Side-chain choices for a minibinder against a Bacillales Post-SET domain-containing protein

This site poses a problem of mixed chemistry. The target, a Post-SET domain-containing protein from Bacillales, offers strands where acidic side chains lie among arginines and hydrophobic residues, next to loops bearing cysteine and glycine. A binder has to cover that surface while compensating the polar groups it shields from water.

Target sequence, possibly one domain of the protein: MGFLLTCSNWSFDADLQIVHADVKLEIDGETLIDEPLCIDVGLPALLLSVHEDVEPFRWAPADEWQRVPFFCCGCGDPECRAFSFIVRHKADGRLEFTEVEEREGRYPRQLGKYDIEWSAYAKQVREIGETFLRFVEHLDYRPYFKNTVETVKQQLARG

Starting minibinder, 90 residues: SRLERTLALLAALLEEYKDVAEAQVLIGRMMGHVRSAMERIEKRHAEEKAEGVESDEEVDEIIAEMKAQTAKSFEFHFEYLKKVVKALRQ

The predicted pose of the binder on its target:
């Protein structure tokens, strides 16, 4: 079955300055996400995870972008709803991908753990990053984390 | 439940915009997402019960919180969708 992550039906909420997409995440035939979400707030961390271990913190301030959950509520606030994943790069080059429930004041609760081929992960995540850059290129895009576009470009350049 | 209420509101919106093809696609897609989320929550509920790691009371609490967060998210998206489809009719 493998790893499938897609973002479709992109839209821009100019009032909130948030990018939405329909996110579909399937791992080994199991659907983990199938809903419209904010995808720009967590995109820098998602791209970082292609190259480095990441551990989310749902309550992270926006400038701690490395720890922002990959996807969140369409309002742009992970405290409303977050999809949190721990990504660990293993010695054999594969990824350990752990879905967690982040709970305030408690250790995260593990919901599922998956073994992912790095190349499939990297290809699909980088495509989302590149599609994002094309999508916002002509928008008056003023994200709350002002370095969002620059950070996305930096992570994609690592290549 | 709140998610069932959201589906009912979406069905009503679908009927209101039955003469706008682009609106039909958008509203129908959102209804599909709500149904998929409800199905996934029920599956998670069954998996938690079968695992037996958490007590029945803890599982019910976890599922109730999941439902509430999901409902809040879709309630936001329903309000956003209303704005979008209204603009399509302009």
């Amino acid at each position: 079955m493998g790893f499938l992550l897609t973002c479709s039906n992109w839209s821009f909420d100019a009032d909130l300055q948030i990018v939405h997409a329909d996110v579909k995440l399937e791992i080994d035939g199991e659907t983990l996400i199938d809903e419209p979400l904010c995808i720009d707030v967590g995109l820098p961390a998602l791209l970082l995870s292609v190259h480095e271990d990441v551990e989310p913190f749902r309550w992270a301030p926006a400038d701690e972008w490395q720890r922002v959950p990959f996807f969140c509520c369409g309002c742009g606030d992970p405290e409303c709803r977050a999809f949190s994943f721990i990504v660990r790069h293993k010695a054999d080059g594969r990824l350990e991908f752990t879905e967690v429930e982040e709970r305030e004041g408690r250790y995260p609760r593990q919901l599922g753990k998956y073994d992912i081929e790095w190349s499939a992960y990297a290809k699909q995540v980088r495509e989302i990053g590149e599609t994002f850059l094309r999508f916002v290129e002509h928008l008056d895009y003023r994200p709350y984390f002002k370095n969002t576009v620059e950070t996305v470009k930096q992570q994609l350049a690592r290549g | 439940s709140r998610l069932e209420r959201t589906l009912a509101l979406l069905a009503a919106l679908l009927e209101e915009y039955k003469d706008v093809a682009e609106a039909q696609v958008l509203i129908g897609r959102m209804m599909g997402h709500v149904r998929s989320a409800m199905e996934r929550i029920e599956k998670r509920h069954a998996e938690e019960k079968a695992e037996g790691v958490e007590s029945d009371e803890e599982v019910d609490e976890i599922i109730a919180e999941m439902k509430a967060q999901t409902a809040k998210s879709f309630e936001f998206h329903f309000e956003y969708l209303k704005k979008v489809v209204k603009a399509l009719r302009q």

Every binding verdict here, like every structure, comes from computation rather than measurement. Each step is made on the best design so far, called the reference, and compared with it. Substitutions are always in the binder.

1. If Glu48 to Leu and Gln69 to Ile are introduced, the predicted verdict is a large impairment. In the start, Glu48 on helix 2 forms a salt bridge with target Arg109, while Gln69 on helix 3 only grazes target Arg58, Cys80 and Arg81. The variant cannot be placed reliably on the target. Hydrocarbon may suit these arginine-rich surroundings poorly, but neither substitution is tested alone. The start remains the reference.

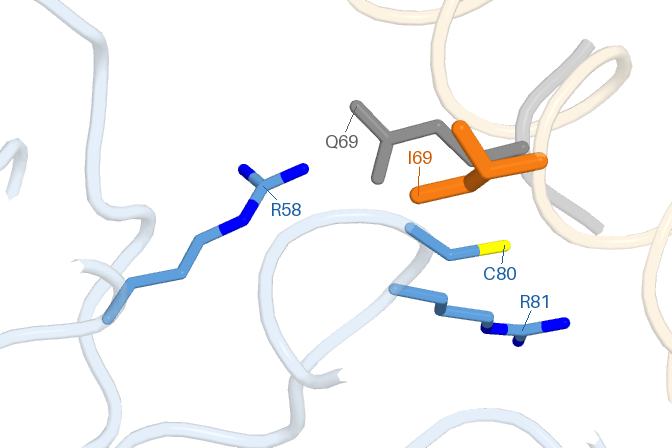
Gln69 to Ile near target Arg58, Cys80 and Arg81, with the old side chain gray, the new one orange and target residues blue. Here and below, any dashes link polar atoms that lie close in one sampled model; the description keeps to bonds found in a majority of the models.

2. The Glu54 to Tyr variant is predicted to bind better. Glu54, in a loop, hardly reaches target Arg109, whereas Tyr54 rests against it, plausibly because an aromatic ring offers arginine a broad surface. Other contacts shift too: binder Lys43 and Arg44 gain salt bridges to target Glu30 and Glu101 respectively, while target Arg109 loses binder Ile62 and has the like charge of Arg44 nearby. The gain may therefore be partly indirect. Tyr54 is carried forward.

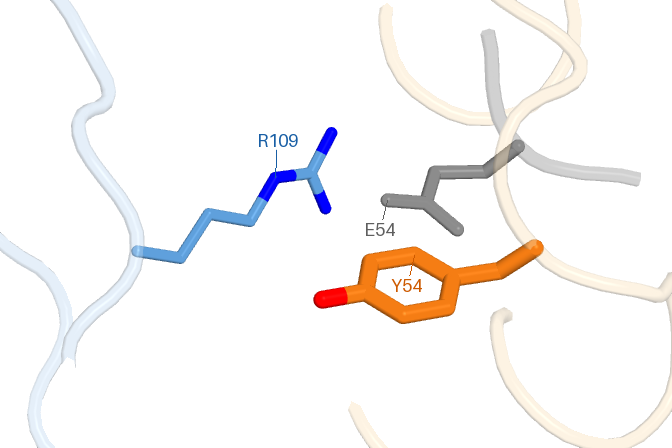
Glu54 to Tyr beside target Arg109.

3. Were the binder to take on Ser1 to Asn and Glu65 to Tyr, the expected result would be a large improvement in binding. Position 1 makes no lasting contact in either form. On helix 3, Glu65 has a salt bridge to target Arg103; Tyr65 instead lies against target Glu101 and Arg103 and hydrogen-bonds to Arg58. Tyrosine is the likelier contributor, since its ring and hydroxyl can serve a patch containing both charges. Binder Arg44 also switches from target Glu101 to Glu99. Both substitutions join the reference.

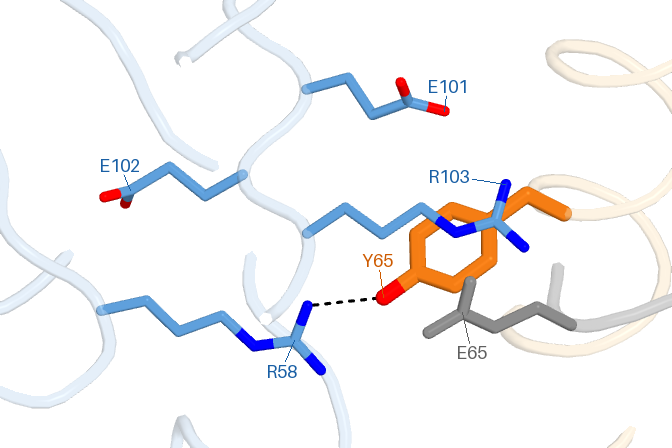
Glu65 to Tyr among target Arg58, Glu101, Glu102 and Arg103.

4. Swapping in Arg29 to Asn and Tyr65 to Pro leaves a much weaker predicted binder. Arg29 on helix 2 leans on target Asn9, which the shorter asparagine scarcely reaches. Pro65 gives up the hydrogen bond to target Arg58 and only brushes Glu101, and binder Glu61 loses its salt bridges to target Arg106 and Arg109. Proline lacks a backbone NH, so it may also distort helix 3. Neither is kept.

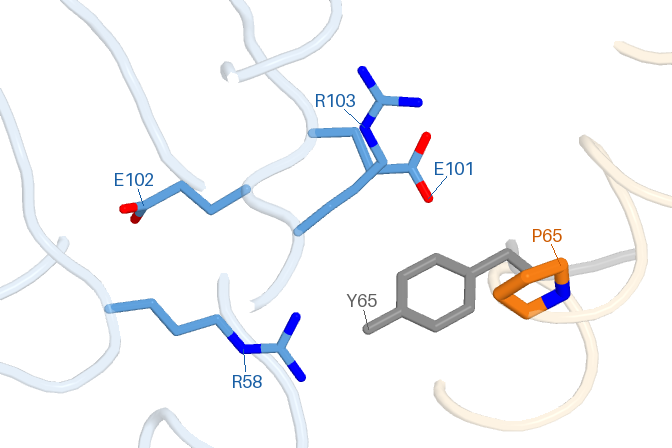
Tyr65 to Pro with target Arg58, Glu101, Glu102 and Arg103.

5. If Arg40 to Gly and Ile62 to Lys go in, computed binding is severely impaired. Arg40 on helix 2 runs along target Thr31 through Asp34 and pairs with Glu35, while Ile62 on helix 3 sits against target Arg109 and Leu111. No trustworthy arrangement emerges for the variant. Either change could be responsible: glycine removes the side chain and tends to loosen helices, and lysine brings positive charge toward an arginine. The reference stands.

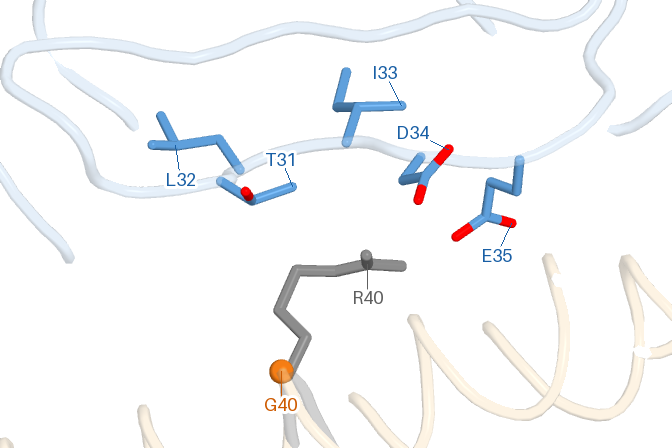
Arg40 to Gly, with the variant laid onto the earlier design's pose, beside target Thr31, Leu32, Ile33, Asp34 and Glu35.

6. The variant with Arg44 to Lys and His77 to Ser is modelled to bind about as well. On helix 2, position 44 trades its salt bridge with target Glu99 for contact with Leu111 and a hydrogen bond to that residue's backbone. On helix 3, His77 touches target His20, Pro36 and Gly74 and bonds to the Pro36 backbone, whereas serine just skims Pro36. Binder Arg40 picks up target Glu99, so new contacts may offset the losses. The pair is not adopted.

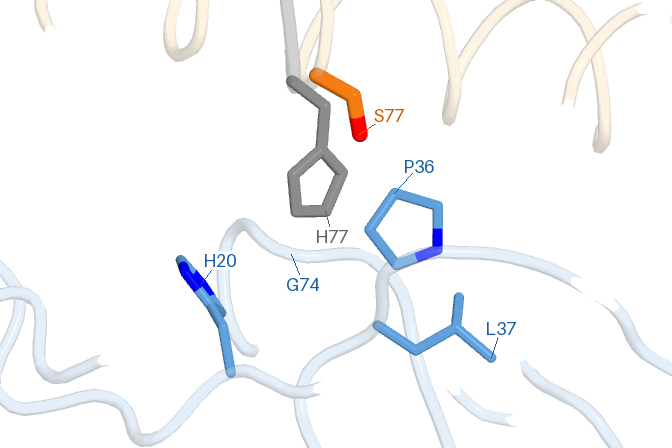
His77 to Ser near target His20, Pro36, Leu37 and Gly74.

7. Were the binder to take on Tyr54 to Gln and Tyr65 to Leu, a large loss of binding would be expected. Gln54 retains only a faint touch on target Arg109 and drops the tyrosine's hydrogen bond to the Gln110 backbone. Leu65 finds no steady partner where tyrosine engages target Arg58, Glu101 and Arg103. Leucine suits helices, so this hints that a helix-friendly hydrophobe is insufficient at 65, although the two effects are mixed here. Both tyrosines stay.

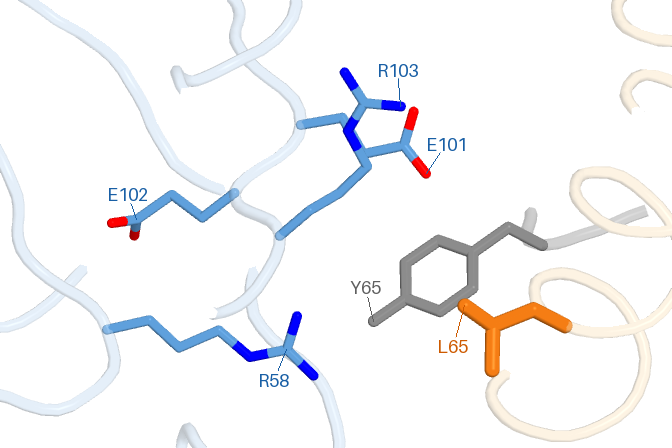
Tyr65 to Leu with target Arg58, Glu101, Glu102 and Arg103.

8. Swapping in His33 to Glu and Tyr54 to Ala makes predicted binding far weaker. His33 on helix 2 hydrogen-bonds to target Asp22 and Asp34 and nestles against Glu35 and Pro36. Glutamate would probably be repelled by those acids, and alanine lacks the ring that meets target Arg109. The variant has no dependable placement, so both explanations rest on the old contacts. The reference is unchanged.

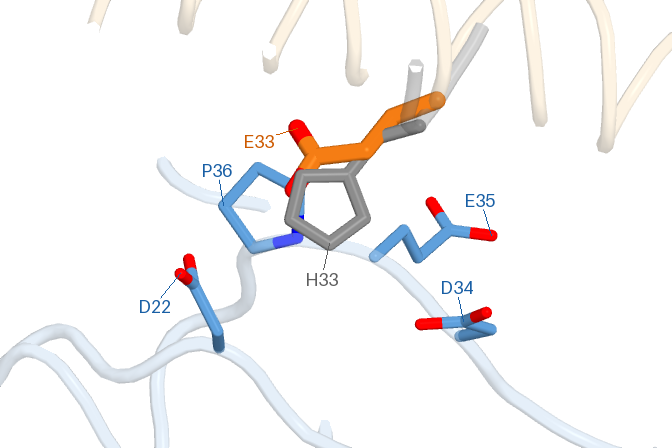
His33 to Glu among target Asp22, Asp34, Glu35 and Pro36.

9. If Glu47 to Lys and Tyr80 to Leu are introduced, the computed verdict is an improvement. Glu47 on helix 2 sits close to the like charge of target Glu30; Lys47 forms a salt bridge with it and hydrogen-bonds to target Tyr114. On helix 3, Leu80 largely gives up the tyrosine's contact with target Asp13 and His20. Turning repulsion into attraction is the natural explanation, though the lysine is not tested alone. Both are carried forward.

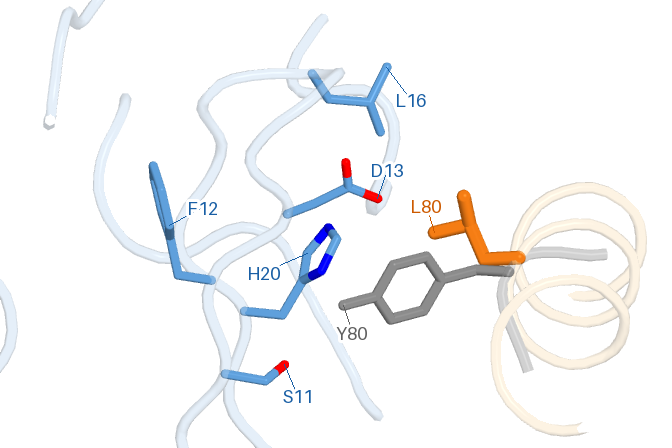
Tyr80 to Leu near target Ser11, Phe12, Asp13, Leu16 and His20.

10. The Lys47 to Arg variant is predicted to bind about as well as the reference. Arginine preserves the links to target Glu30 and Tyr114, lies less snugly on Glu30, and adds a hydrogen bond to the Leu111 backbone. Positive charge seems to matter more here than which side chain supplies it. Lys47 stays.

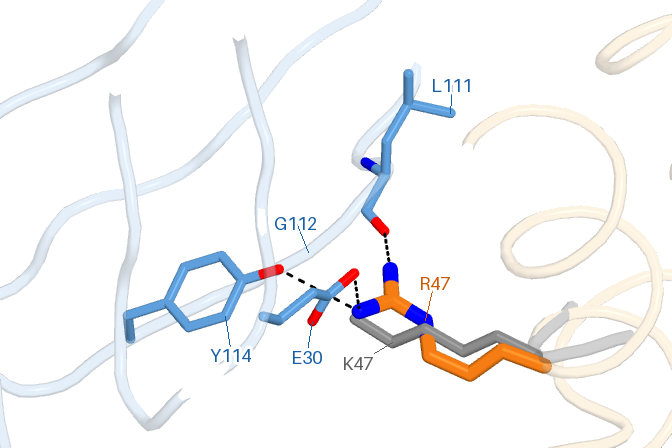
Lys47 to Arg with target Glu30, Leu111, Gly112 and Tyr114.

11. Were the binder to take on Phe76 to Asp, the modelled result would be a large loss of binding. Phe76 on helix 3 covers target Leu16, Cys73, Gly74 and Cys75, a mostly nonpolar loop surface. Aspartate makes only glancing contact, and binder Lys72 loses its hydrogen bond to the target Cys80 backbone. A short carboxylate probably both uncovers the patch and sheds water without finding a partner. Phe76 is retained.

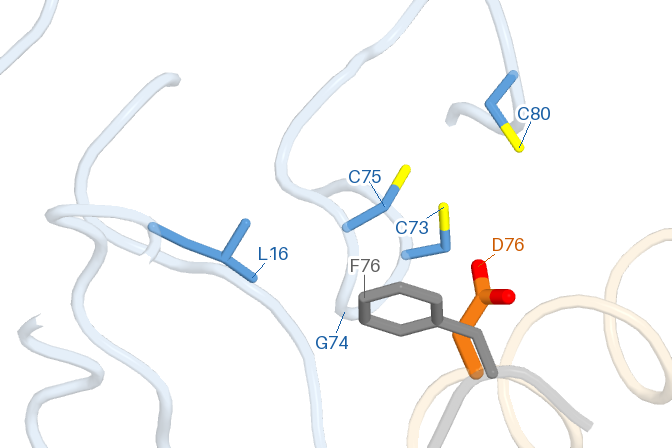
Phe76 to Asp against target Leu16, Cys73, Gly74, Cys75 and Cys80.

12. Swapping in Glu61 to Lys and Lys72 to Arg, both on helix 3, leaves a weaker predicted binder. Arg72 reproduces the lysine's contact and backbone hydrogen bond with target Cys80. Lys61, however, forfeits the salt bridge to target Arg109 and hardly meets it, making the charge reversal the likelier cause. Neither is kept.

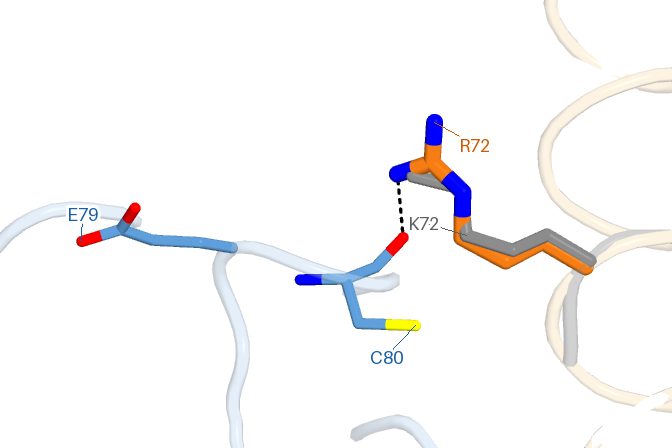
Lys72 to Arg beside target Glu79 and Cys80.

13. If Tyr54 to Gln is introduced alone, binding is expected to stay about the same. Glutamine lets go of target Arg109 and Gln110, and the salt bridges from binder Arg44 and Lys47 disappear, while binder His33 and Ser36 engage target Asp34 more closely. The ring is thus dispensable in this background, which points toward Leu65 as the main problem in step 7. It also cautions against crediting step 2 to the ring alone; the contacts do not fully explain position 54. The reference keeps Tyr54.

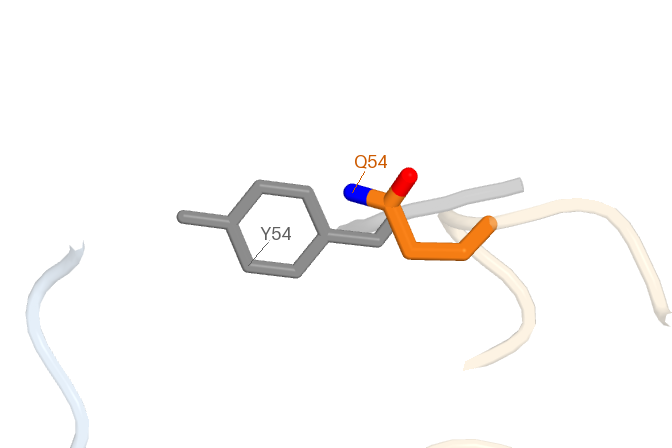
Tyr54 to Gln, with the old binder laid onto the new pose and no target residue close enough to draw.

14. The variant with Glu58 to Asp and Ser73 to Glu is computed to bind far worse. Both positions are on helix 3, where binder Glu58 makes a backbone hydrogen bond with target Arg109 and Ser73 fits against target Arg81. The variant yields no reliable complex. Glutamate might seem a good match for arginine, but it could crowd this spot or be repelled by nearby target Glu35, and aspartate may weaken the helix. The reference holds.

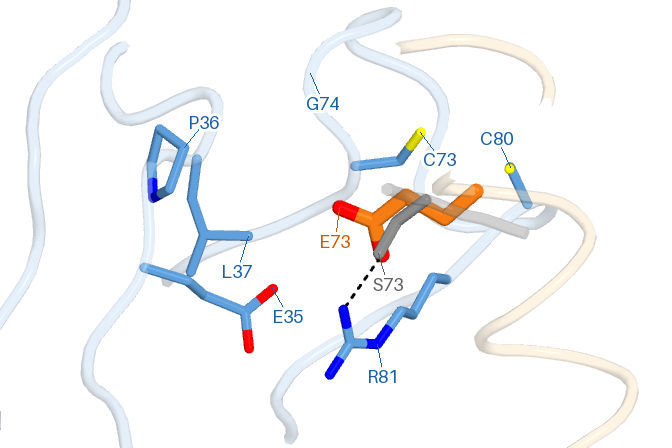
Ser73 to Glu among target Glu35, Pro36, Leu37, Cys73, Gly74, Cys80 and Arg81.

15. Were the binder to take on Arg29 to Glu and Tyr54 to Asn, the prediction would be a loss of binding. Glu29 exchanges arginine's contact with target Asn9 for a place near the like charge of Asp22. Asn54 scarcely reaches target Arg109, which also loses its salt bridge with binder Glu61. Since position 54 tolerates glutamine, repulsion at 29 is the more plausible cause, though unproven. Neither is adopted.

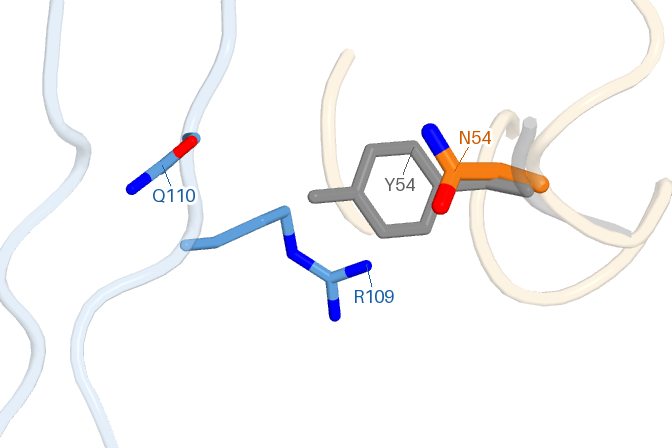
Tyr54 to Asn near target Arg109 and Gln110.

The best design overall is the one from step 9, predicted to bind far better than the start and with a confidently modelled interface. It carries Ser1 to Asn, Glu47 to Lys, Glu54 to Tyr, Glu65 to Tyr and Tyr80 to Leu.

Final sequence: NRLERTLALLAALLEEYKDVAEAQVLIGRMMGHVRSAMERIEKRHAKEKAEGVYSDEEVDEIIAYMKAQTAKSFEFHFELLKKVVKALRQ

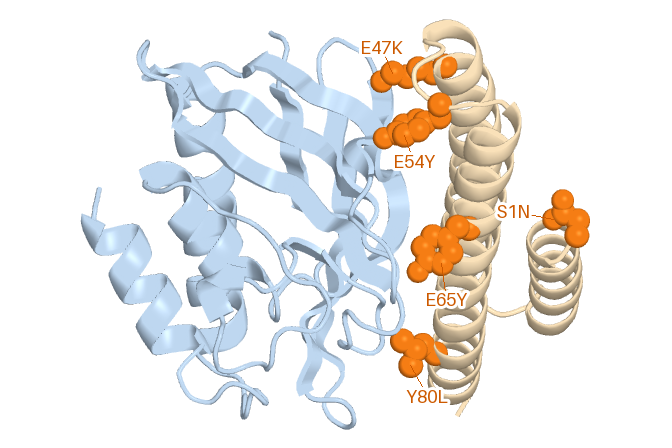
The whole final complex, with the target pale blue, the binder pale orange and side chains that differ from the start as orange spheres.

The predictions favor matching charge locally. Helix 2 faces the target's acids and does best with Lys or Arg at 47, opposite target Glu30. It also appears to want hydrogen-bonding His33 and long, basic Arg40, with Arg29 alongside. On helix 3, the predictions favor Phe76 over the nonpolar loops, Tyr65 at the mixed-charge patch, acidic Glu61 and hydrophobic Ile62 by target Arg109, and probably a small residue at 73. Position 54 accepts Tyr or Gln, and 44 and 77 show some latitude when changed together.

The clearest thing to avoid is aspartate at 76. Evidence from paired substitutions, which is less certain, also argues against acids at 29, 33, 47 and 73, lysine at 61 or 62, glycine at 40, proline or leucine at 65, and making 48 and 69 hydrophobic together.